# Nanobody variants against a Burkholderiaceae toxin

The starting design was a 126-residue nanobody (VHH) set against a toxin from Burkholderiaceae, whose sequence here may represent a single domain.

Target sequence: MAAKGRQLRLTPLAERDLEDIWRFTFEHWSLDQANRYHRDLIATLEALARGDKIGCVCTVRDGYCRYAVGSHVVFYRETDRTLDIIRILHQRMDVDRHL

Starting design: EVQLVESGGGVVQPGGSLRLSCAASGFTSSNFFEYWYRQAAGIERELIASILSRGSAIYVDSVKGRFTISRDNSENTMYLQMNSLRAEDTGLYYCAKFLSIPVRPYPGFSYFLEVWGQGTLVTVSS

Backbone model:
Amino acid sequence: MAAKGRQLRLTPLAERDLEDIWRFTFEHWSLDQANRYHRDLIATLEALARGDKIGCVCTVRDGYCRYAVGSHVVFYRETDRTLDIIRILHQRMDVDRHL
Amino acid sequence: EVQLVESGGGVVQPGGSLRLSCAASGFTSSNFFEYWYRQAAGIERELIASILSRGSAIYVDSVKGRFTISRDNSENTMYLQMNSLRAEDTGLYYCAKFLSIPVRPYPGFSYFLEVWGQGTLVTVSS
């Protein structure tokens, strides 16, 4: 249950997703809200890596898990030693077209 | 080991200017987000300026038009040019960065490391 020491890793697409979310949040709300939401997302990713948060199996792709945070869903894959963030997509996006 | 060191703080009269520097040492990495925060006595740290990974500079309204954030990638240094300083700008100024660090041997993967400087004091005396 507590998989402490797993390395959190992000794909280039997941990094881009985070930057796009930050920019969207800034454009529609504020600098403070964009920073706060970004930190909340990062904290969630870290909690998934520690095993403090556990997602559900993703029905779109075998071997993937998902976890909802704010208006987004984190799609990730885990091994014994890593937690790999594949995408972070808006909850209303068509997952089949973006995974 | 990445360290951030701020410099350029000091005492200045209202209407004056200062240029803060945030020098990064250690290794080359991709900057994801870069920030300047400030903290006045008894108040929470306030985010005042940011550069995104693709180079856009963003400011809070209270400093827009007076402060300019910039970067010299060849020196791994970020700057904050502060003009038309006011007493309300007095405080401890911090730089911070999220760095994107490649994960070996797994090409295409990275992780983020958030790094903070120690702060540099700006005093605008009246």
């Amino acid at each position: 249950m507590a998989a402490k020491g797993r390395q959190l890793r992000l794909t280039p697409l997941a990094e881009r997703d985070l930057e796009d979310i930050w920019r969207f949040t800034f454009e529609h709300w504020s600098l403070d809200q964009a920073n706060r939401y970004h930190r909340d997302l990062i904290a969630t990713l870290e909690a998934l890596a520690r095993g403090d948060k556990i997602g559900c199996v993703c029905t779109v792709r075998d071997g993937y898990c998902r976890y909802a945070v704010g208006s987004h869903v984190v799609f990730y894959r885990e091994t014994d030693r890593t937690l790999d963030i594949i995408r972070i997509l808006h909850q209303r996006m068509d997952v089949d077209r973006h995974l | 080991e990445v360290q951030l060191v701020e410099s350029g703080g000091g005492v200045v009269q209202p209407g004056g200017s200062l240029r803060l520097s945030c020098a990064a040492s250690g290794f080359t990495s991709s900057n994801f987000f870069e920030y300047w925060y400030r903290q006045a006595a008894g108040i929470e740290r306030e985010l005042i300026a940011s550069i995104l990974s693709r180079g856009s500079a963003i400011y809070v309204d209270s400093v827009k038009g007076r402060f300019t954030i910039s970067r010299d990638n060849s020196e791994n240094t970020m700057y904050l040019q502060m003009n038309s300083l006011r007493a309300e700008d007095t405080g401890l100024y911090y730089c911070a960065k999220f760095l994107s660090i490649p994960v070996r041997p797994y090409p295409g993967f990275s992780y983020f490391l958030e790094v903070w400087g120690q702060g540099t004091l700006v005093t605008v005396s009246s």

All structures and binding effects were predicted by computation, not measured in experiments. Residues are numbered sequentially along each chain, without an antibody numbering scheme.

The binder covered a helical face of the target and an adjacent strand. Phe32 and Phe33 of CDR1 lay around target Glu19, which also met Ser53 and Arg54 of CDR2. Framework Tyr37 hydrogen-bonded to target Asn35 and Arg39. CDR3 ran along the strand at target Arg9 and Leu10 and reached across to the helices. This design was the first baseline, and changes were carried forward only when predicted binding improved.

## Phe33Tyr and Val103His

The design combining Phe33Tyr and Val103His was predicted to bind worse. Binder Phe33 had rested against target Glu19, Trp22 and His38, and Val103 in CDR3 against target Arg9. Both replacements added polarity at packing sites, but the variant could not be placed reliably, and neither change could be singled out.

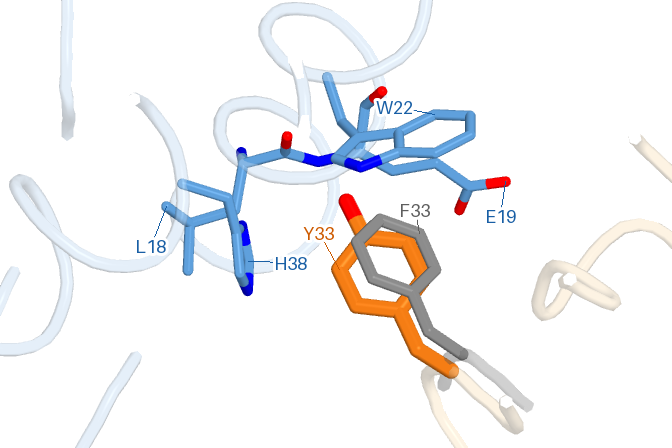
Phe33Tyr, with the old side chain in gray, the new one in orange, and target Leu18, Glu19, Trp22 and His38 in blue. These views use one predicted model apiece and draw its polar contacts as dashes; only those that persist from model to model count as bonds in the text.

## Ser110Met

Ser110Met reduced predicted binding. In the baseline, this CDR3 serine paired its backbone with that of target Leu10 and hydrogen-bonded to target Glu15. Methionine's greater length and lack of a hydroxyl may have suited the site poorly, though its contacts were too uncertain to read.

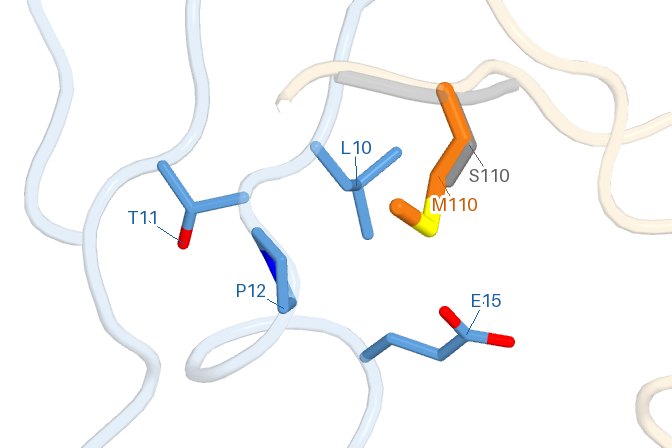
Ser110Met beside target Leu10, Thr11, Pro12 and Glu15.

## Phe109Thr

With Phe109Thr, the design was predicted to bind worse. The CDR3 ring had spanned target Arg9, Thr11 and Asp84, a surface that threonine was probably too small to cover. No dependable model of the complex emerged to confirm this.

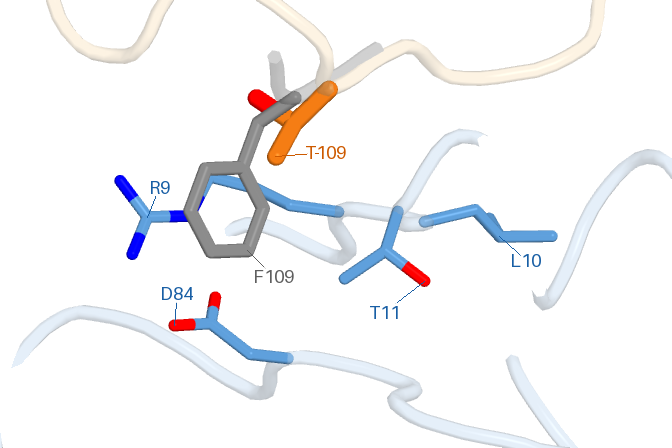
Phe109Thr near target Arg9, Leu10, Thr11 and Asp84.

## Phe33Lys and Phe109Tyr

Together, Phe33Lys and Phe109Tyr reduced predicted binding. Lysine put a flexible, charged chain in place of the ring beside target Trp22 and His38, while tyrosine preserved the ring that had met target Arg9. The lysine was the more drastic substitution, but the binder's position was uncertain and this design did not separate the two effects.

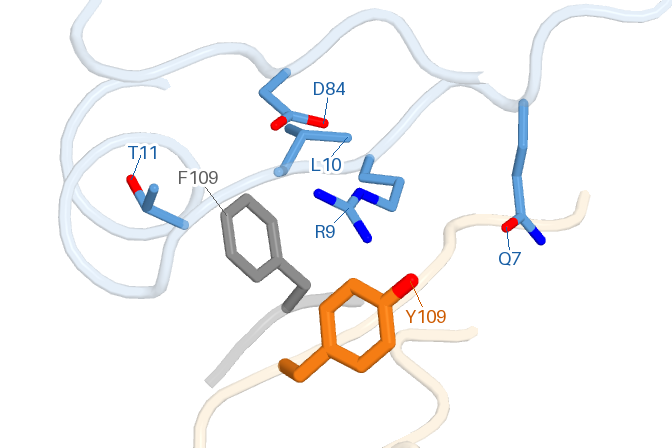
Phe109Tyr laid onto the baseline pose, with target Arg9, Thr11 and Asp84.

## Phe33Asn and Tyr111Leu

Predicted binding was reduced by Phe33Asn with Tyr111Leu. Asparagine removed the aromatic surface facing target Trp22, and leucine replaced a CDR3 tyrosine that only grazed target Gln7, Leu8 and Leu10. Lost packing at binder position 33 was a plausible cause, although the new contacts could not be established.

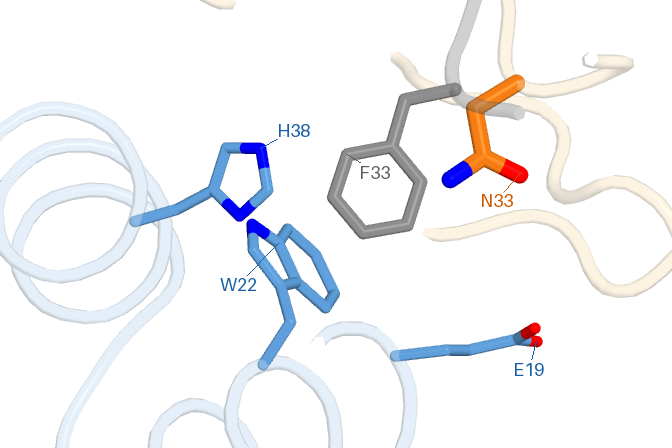
Phe33Asn superimposed on the baseline pose, with target Glu19, Trp22 and His38.

## Tyr111Ser

Tyr111Ser left predicted binding essentially unchanged. Serine exchanged the tyrosine's glancing contacts for a hydrogen bond to the backbone of target Leu8, and binder Phe98 gained contact with target Ile42. These additions brought no clear net benefit, so the starting design remained the baseline.

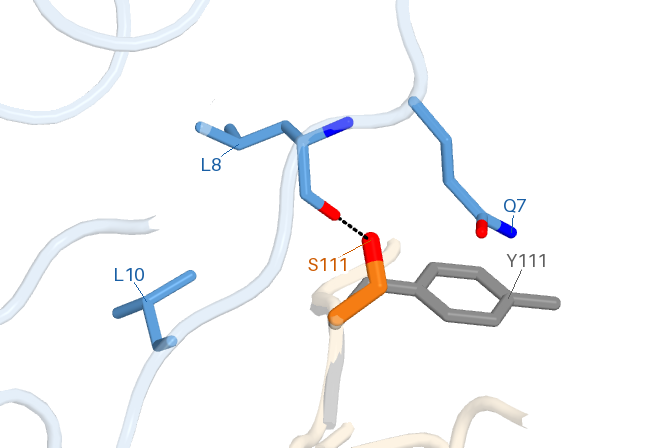
Tyr111Ser alongside target Gln7, Leu8 and Leu10.

## Phe109Tyr and Ser110Gly

The design carrying Phe109Tyr and Ser110Gly was predicted to bind worse. The original pair had held CDR3 against target Arg9, Leu10 and Thr11. Glycine offered no hydroxyl to target Glu15 and may have loosened the loop, but with two changes and no trustworthy placement, this remained an inference.

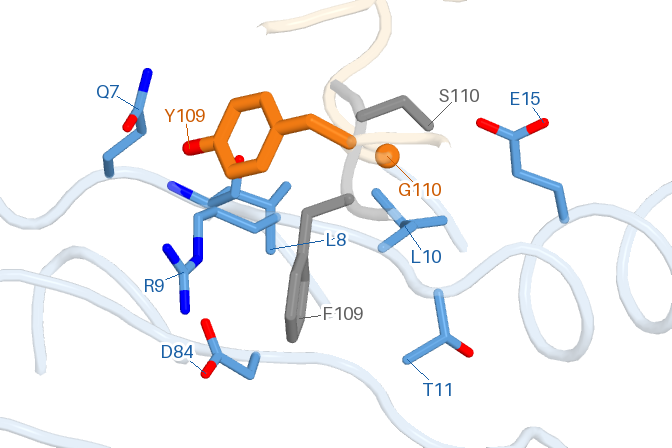
Phe109Tyr and Ser110Gly overlaid on the baseline pose, near target Arg9, Leu10, Thr11, Glu15 and Asp84.

## Phe32Tyr and Tyr106Gln

Pairing Phe32Tyr with Tyr106Gln improved predicted binding. Binder Phe32 had lain against target Glu15, Leu18 and Glu19, whereas tyrosine hydrogen-bonded to target His38 and the backbone of Glu19. In CDR3, Gln106 gave up the old ring's contact with target Arg9 and found no lasting partner. The new hydrogen bonds offered the likelier explanation, though this design alone could not assign credit. Both changes entered the baseline.

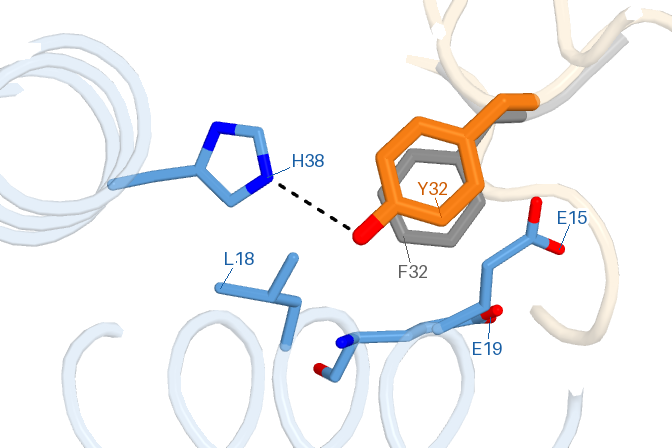
Phe32Tyr among target Glu15, Leu18, Glu19 and His38.

## Ser53Val

Ser53Val greatly reduced predicted binding. The CDR2 serine had hydrogen-bonded to target Glu19, which valine only brushed. A branched, nonpolar side chain probably prevented the loop from making its close polar approach to the glutamate.

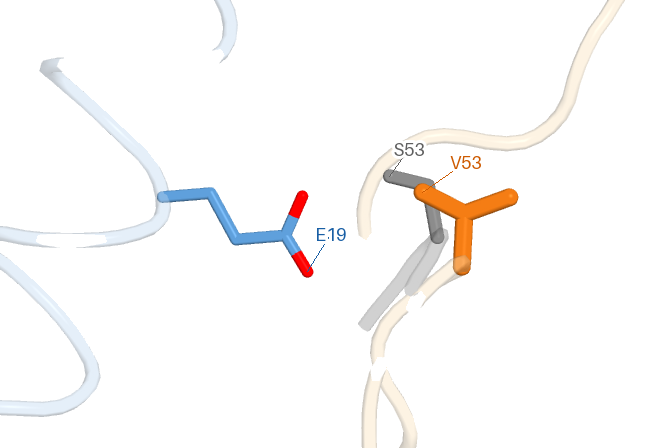
Ser53Val next to target Glu19.

## Ser110Trp

The Ser110Trp design was predicted to bind worse. Tryptophan kept the backbone pairing with target Leu10 and leaned on target Pro12, but the hydrogen bond to target Glu15 disappeared. The extra packing apparently did not compensate for losing a small polar residue, in keeping with the methionine result.

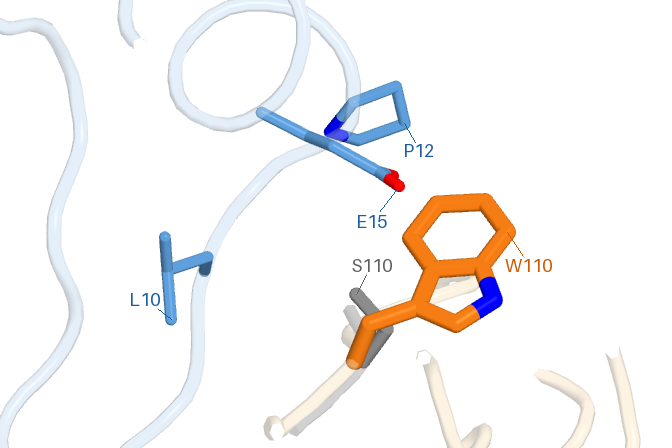
Ser110Trp with target Leu10, Pro12 and Glu15.

## Tyr111Ser with Tyr32 and Gln106 in place

Repeated on the updated baseline, Tyr111Ser reduced predicted binding. Serine again replaced faint strand contacts with a hydrogen bond to the backbone of target Leu8. The contacts did not explain why a previously neutral change now carried a cost.

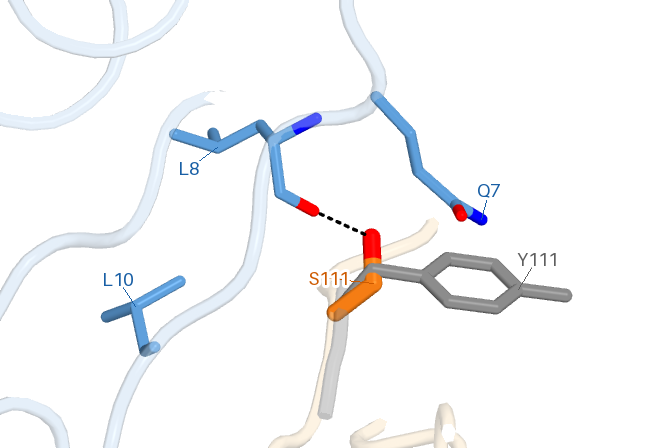
Tyr111Ser near target Gln7, Leu8 and Leu10.

## Ile58Tyr

With Ile58Tyr, the design was predicted to bind better. The CDR2 isoleucine had touched target Trp22 and Phe26, and tyrosine kept both while also reaching target Arg23. Its broad ring probably covered this aromatic stretch of helix more fully. Although binder Tyr32 lost its bond to the backbone of target Glu19, this design became the baseline.

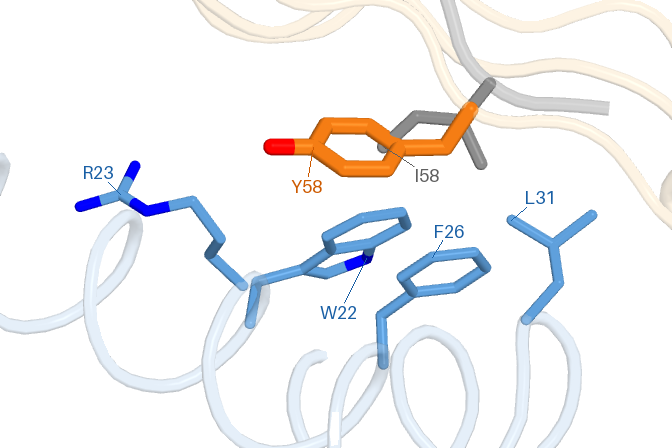
Ile58Tyr beside target Trp22, Arg23, Phe26 and Leu31.

## Gly108Val

Predicted binding was about the same after Gly108Val. Both residues merely skimmed target Leu10, Thr11 and Pro12, so the added bulk in CDR3 appeared to find little use. Binder Phe98 picked up contact with target Arg39, but the change was not retained.

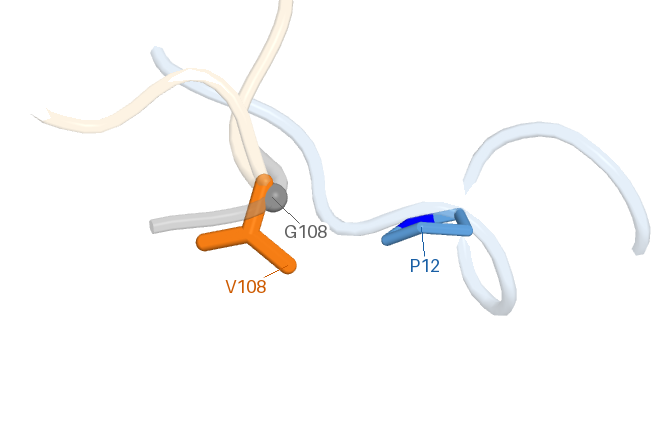
Gly108Val and target Pro12.

## Tyr32Phe and Phe109Gly

The combination of Tyr32Phe and Phe109Gly was predicted to bind far worse. Binder position 32 traded its hydrogen bond to target His38 for packing against Glu15, Leu18 and His38, while glycine lost the ring's hold on target Arg9, Thr11 and Asp84. Binder Ser110 and Phe112 also lost their interactions with target Glu15, suggesting a disturbance spreading along CDR3. A new contact between binder Val60 and target Leu31 did not make up the difference.

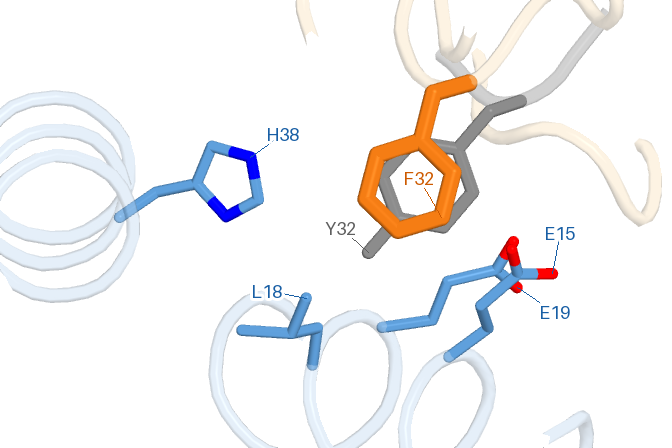
Tyr32Phe with target Glu15, Leu18, Glu19 and His38.

## Phe98Tyr

Phe98Tyr left predicted binding roughly unchanged. The CDR3 ring stayed against target His38 and Ile42 and added a hydrogen bond to target Arg39. That bond may only have repaid the cost of taking polar groups out of water. The baseline kept phenylalanine.

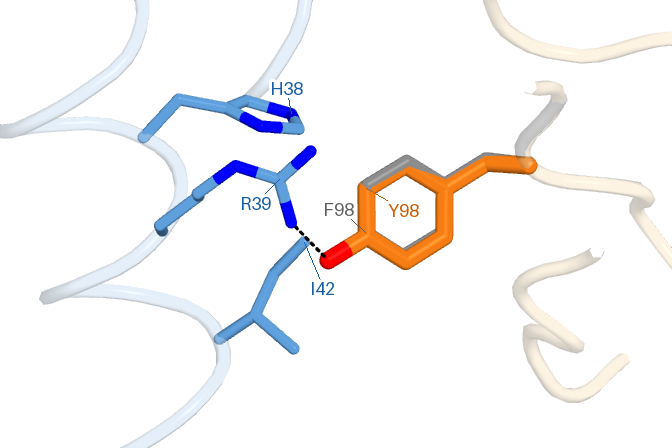
Phe98Tyr facing target His38, Arg39 and Ile42.

## Phe33His and Tyr58Gln

Phe33His together with Tyr58Gln sharply reduced predicted binding. Both original rings had contacted target Trp22, with binder Phe33 also meeting target Glu19 and His38, and binder Tyr58 meeting target Arg23 and Phe26. Smaller, more polar residues may have eroded this shared patch, but the modelled arrangement was too doubtful to show how.

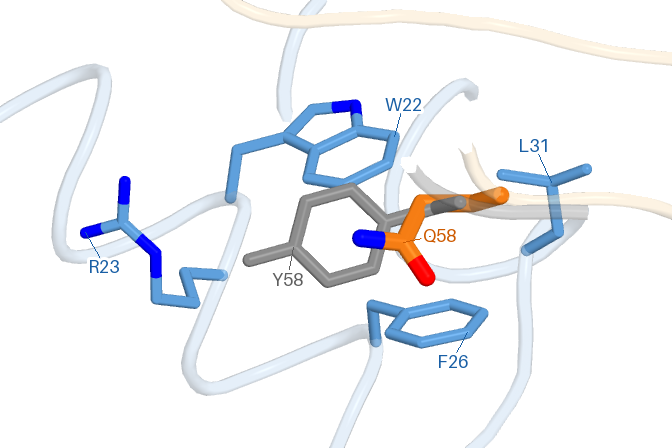
Tyr58Gln near target Trp22, Arg23, Phe26 and Leu31.

## Tyr32Phe

On its own, Tyr32Phe reduced predicted binding. Phenylalanine settled against target Glu15 and Leu18 but could not hydrogen-bond to target His38. This isolated the value of the hydroxyl at binder position 32. It also suggested that Phe109Gly had contributed to the larger loss when the two changes were combined.

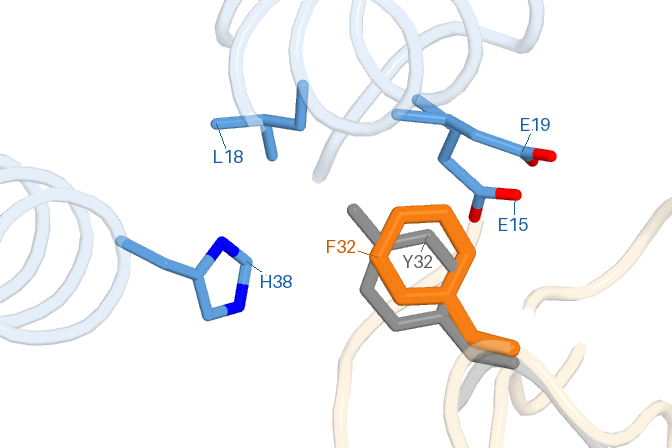
Tyr32Phe amid target Glu15, Leu18, Glu19 and His38.

## Phe109Tyr

With Phe109Tyr alone, the design was predicted to bind about as well as the baseline. Tyrosine covered target Arg9, Thr11 and Asp84 as phenylalanine had, and was not carried forward. Its neutrality pointed to Phe33Lys and Ser110Gly as the likely liabilities in the earlier pairs, although the baseline had since changed.

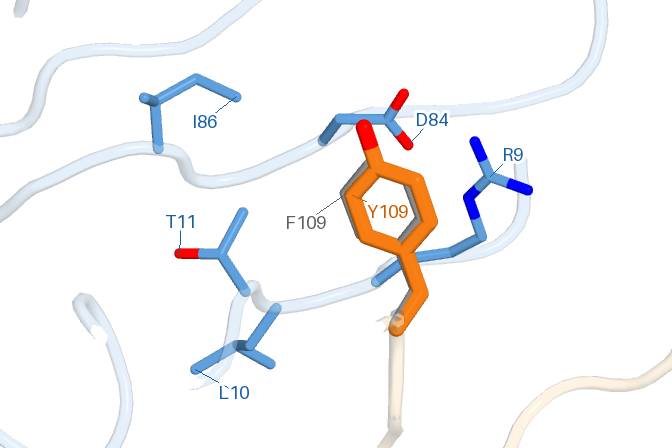
Phe109Tyr beside target Arg9, Leu10, Thr11, Asp84 and Ile86.

## Phe98Arg

Phe98Arg improved predicted binding. Arginine kept the old ring's contact with target Ile42, lost that with target His38, and sat near the like charge of target Arg39, normally an unfavorable arrangement. Meanwhile, binder Tyr32 switched its hydrogen bonding from target His38 to the backbones of target Glu15 and Glu19. That rearrangement may have helped, since the arginine's own contacts did not explain the gain. The change was kept.

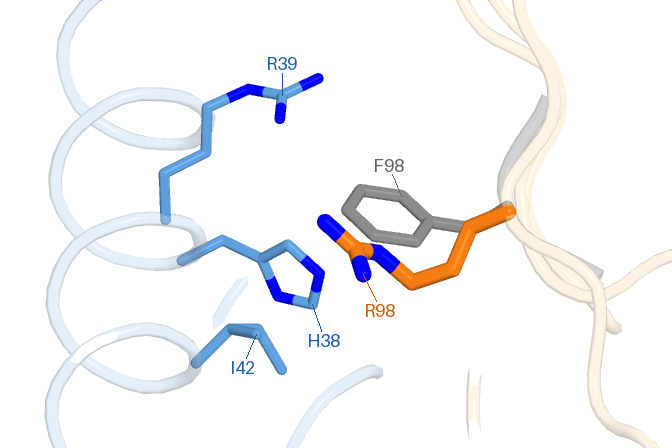
Phe98Arg with target His38, Arg39 and Ile42.

## The resulting design

The best design carried Phe32Tyr, Ile58Tyr, Phe98Arg and Tyr106Gln. It was predicted to bind far better than the start, and its interface was modelled with confidence.

Final sequence: EVQLVESGGGVVQPGGSLRLSCAASGFTSSNYFEYWYRQAAGIERELIASILSRGSAYYVDSVKGRFTISRDNSENTMYLQMNSLRAEDTGLYYCAKRLSIPVRPQPGFSYFLEVWGQGTLVTVSS

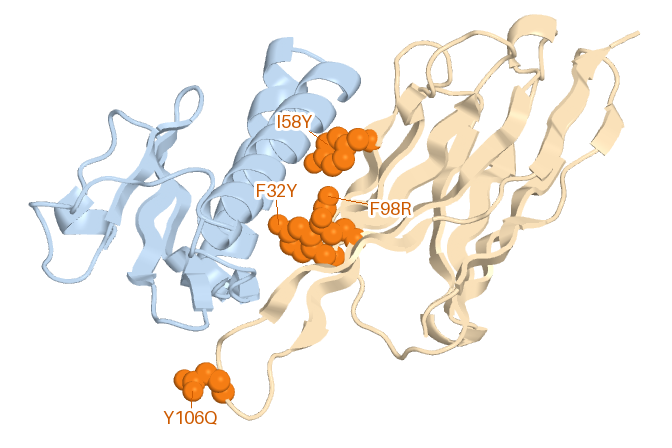
The whole final complex, with the target in pale blue, the binder in pale orange, and side chains that differ from the start as orange spheres.

## What the predictions favored

On the target's helices, the predictions favored aromatic binder residues: Phe33 and Tyr58 around target Trp22, and Tyr32 with a hydroxyl available for hydrogen bonding. Along the strand, they favored a ring at binder position 109, either phenylalanine or tyrosine, over target Arg9. Small, polar serines suited binder position 53, beside target Glu19, and position 110, where the backbone paired with target Leu10. Arginine was preferred to either ring at binder position 98, possibly for indirect reasons.

Other contacts persisted without being tested. Binder Arg54 formed salt bridges with target Glu19 and Asp20, binder Tyr37 and Glu114 engaged target Arg39, and binder Phe112 lay among target Leu10, Leu18 and Ile42.

The predictions argued against valine at binder position 53, bulky residues at 110 and loss of the ring at 109. Every replacement of Phe33 also fared poorly, though each came with a second change. An added hydrogen bond was not enough at positions 98 or 111, so the favored approach was to preserve the aromatic packing and the serines, and to judge each new polar contact in the context of the whole design.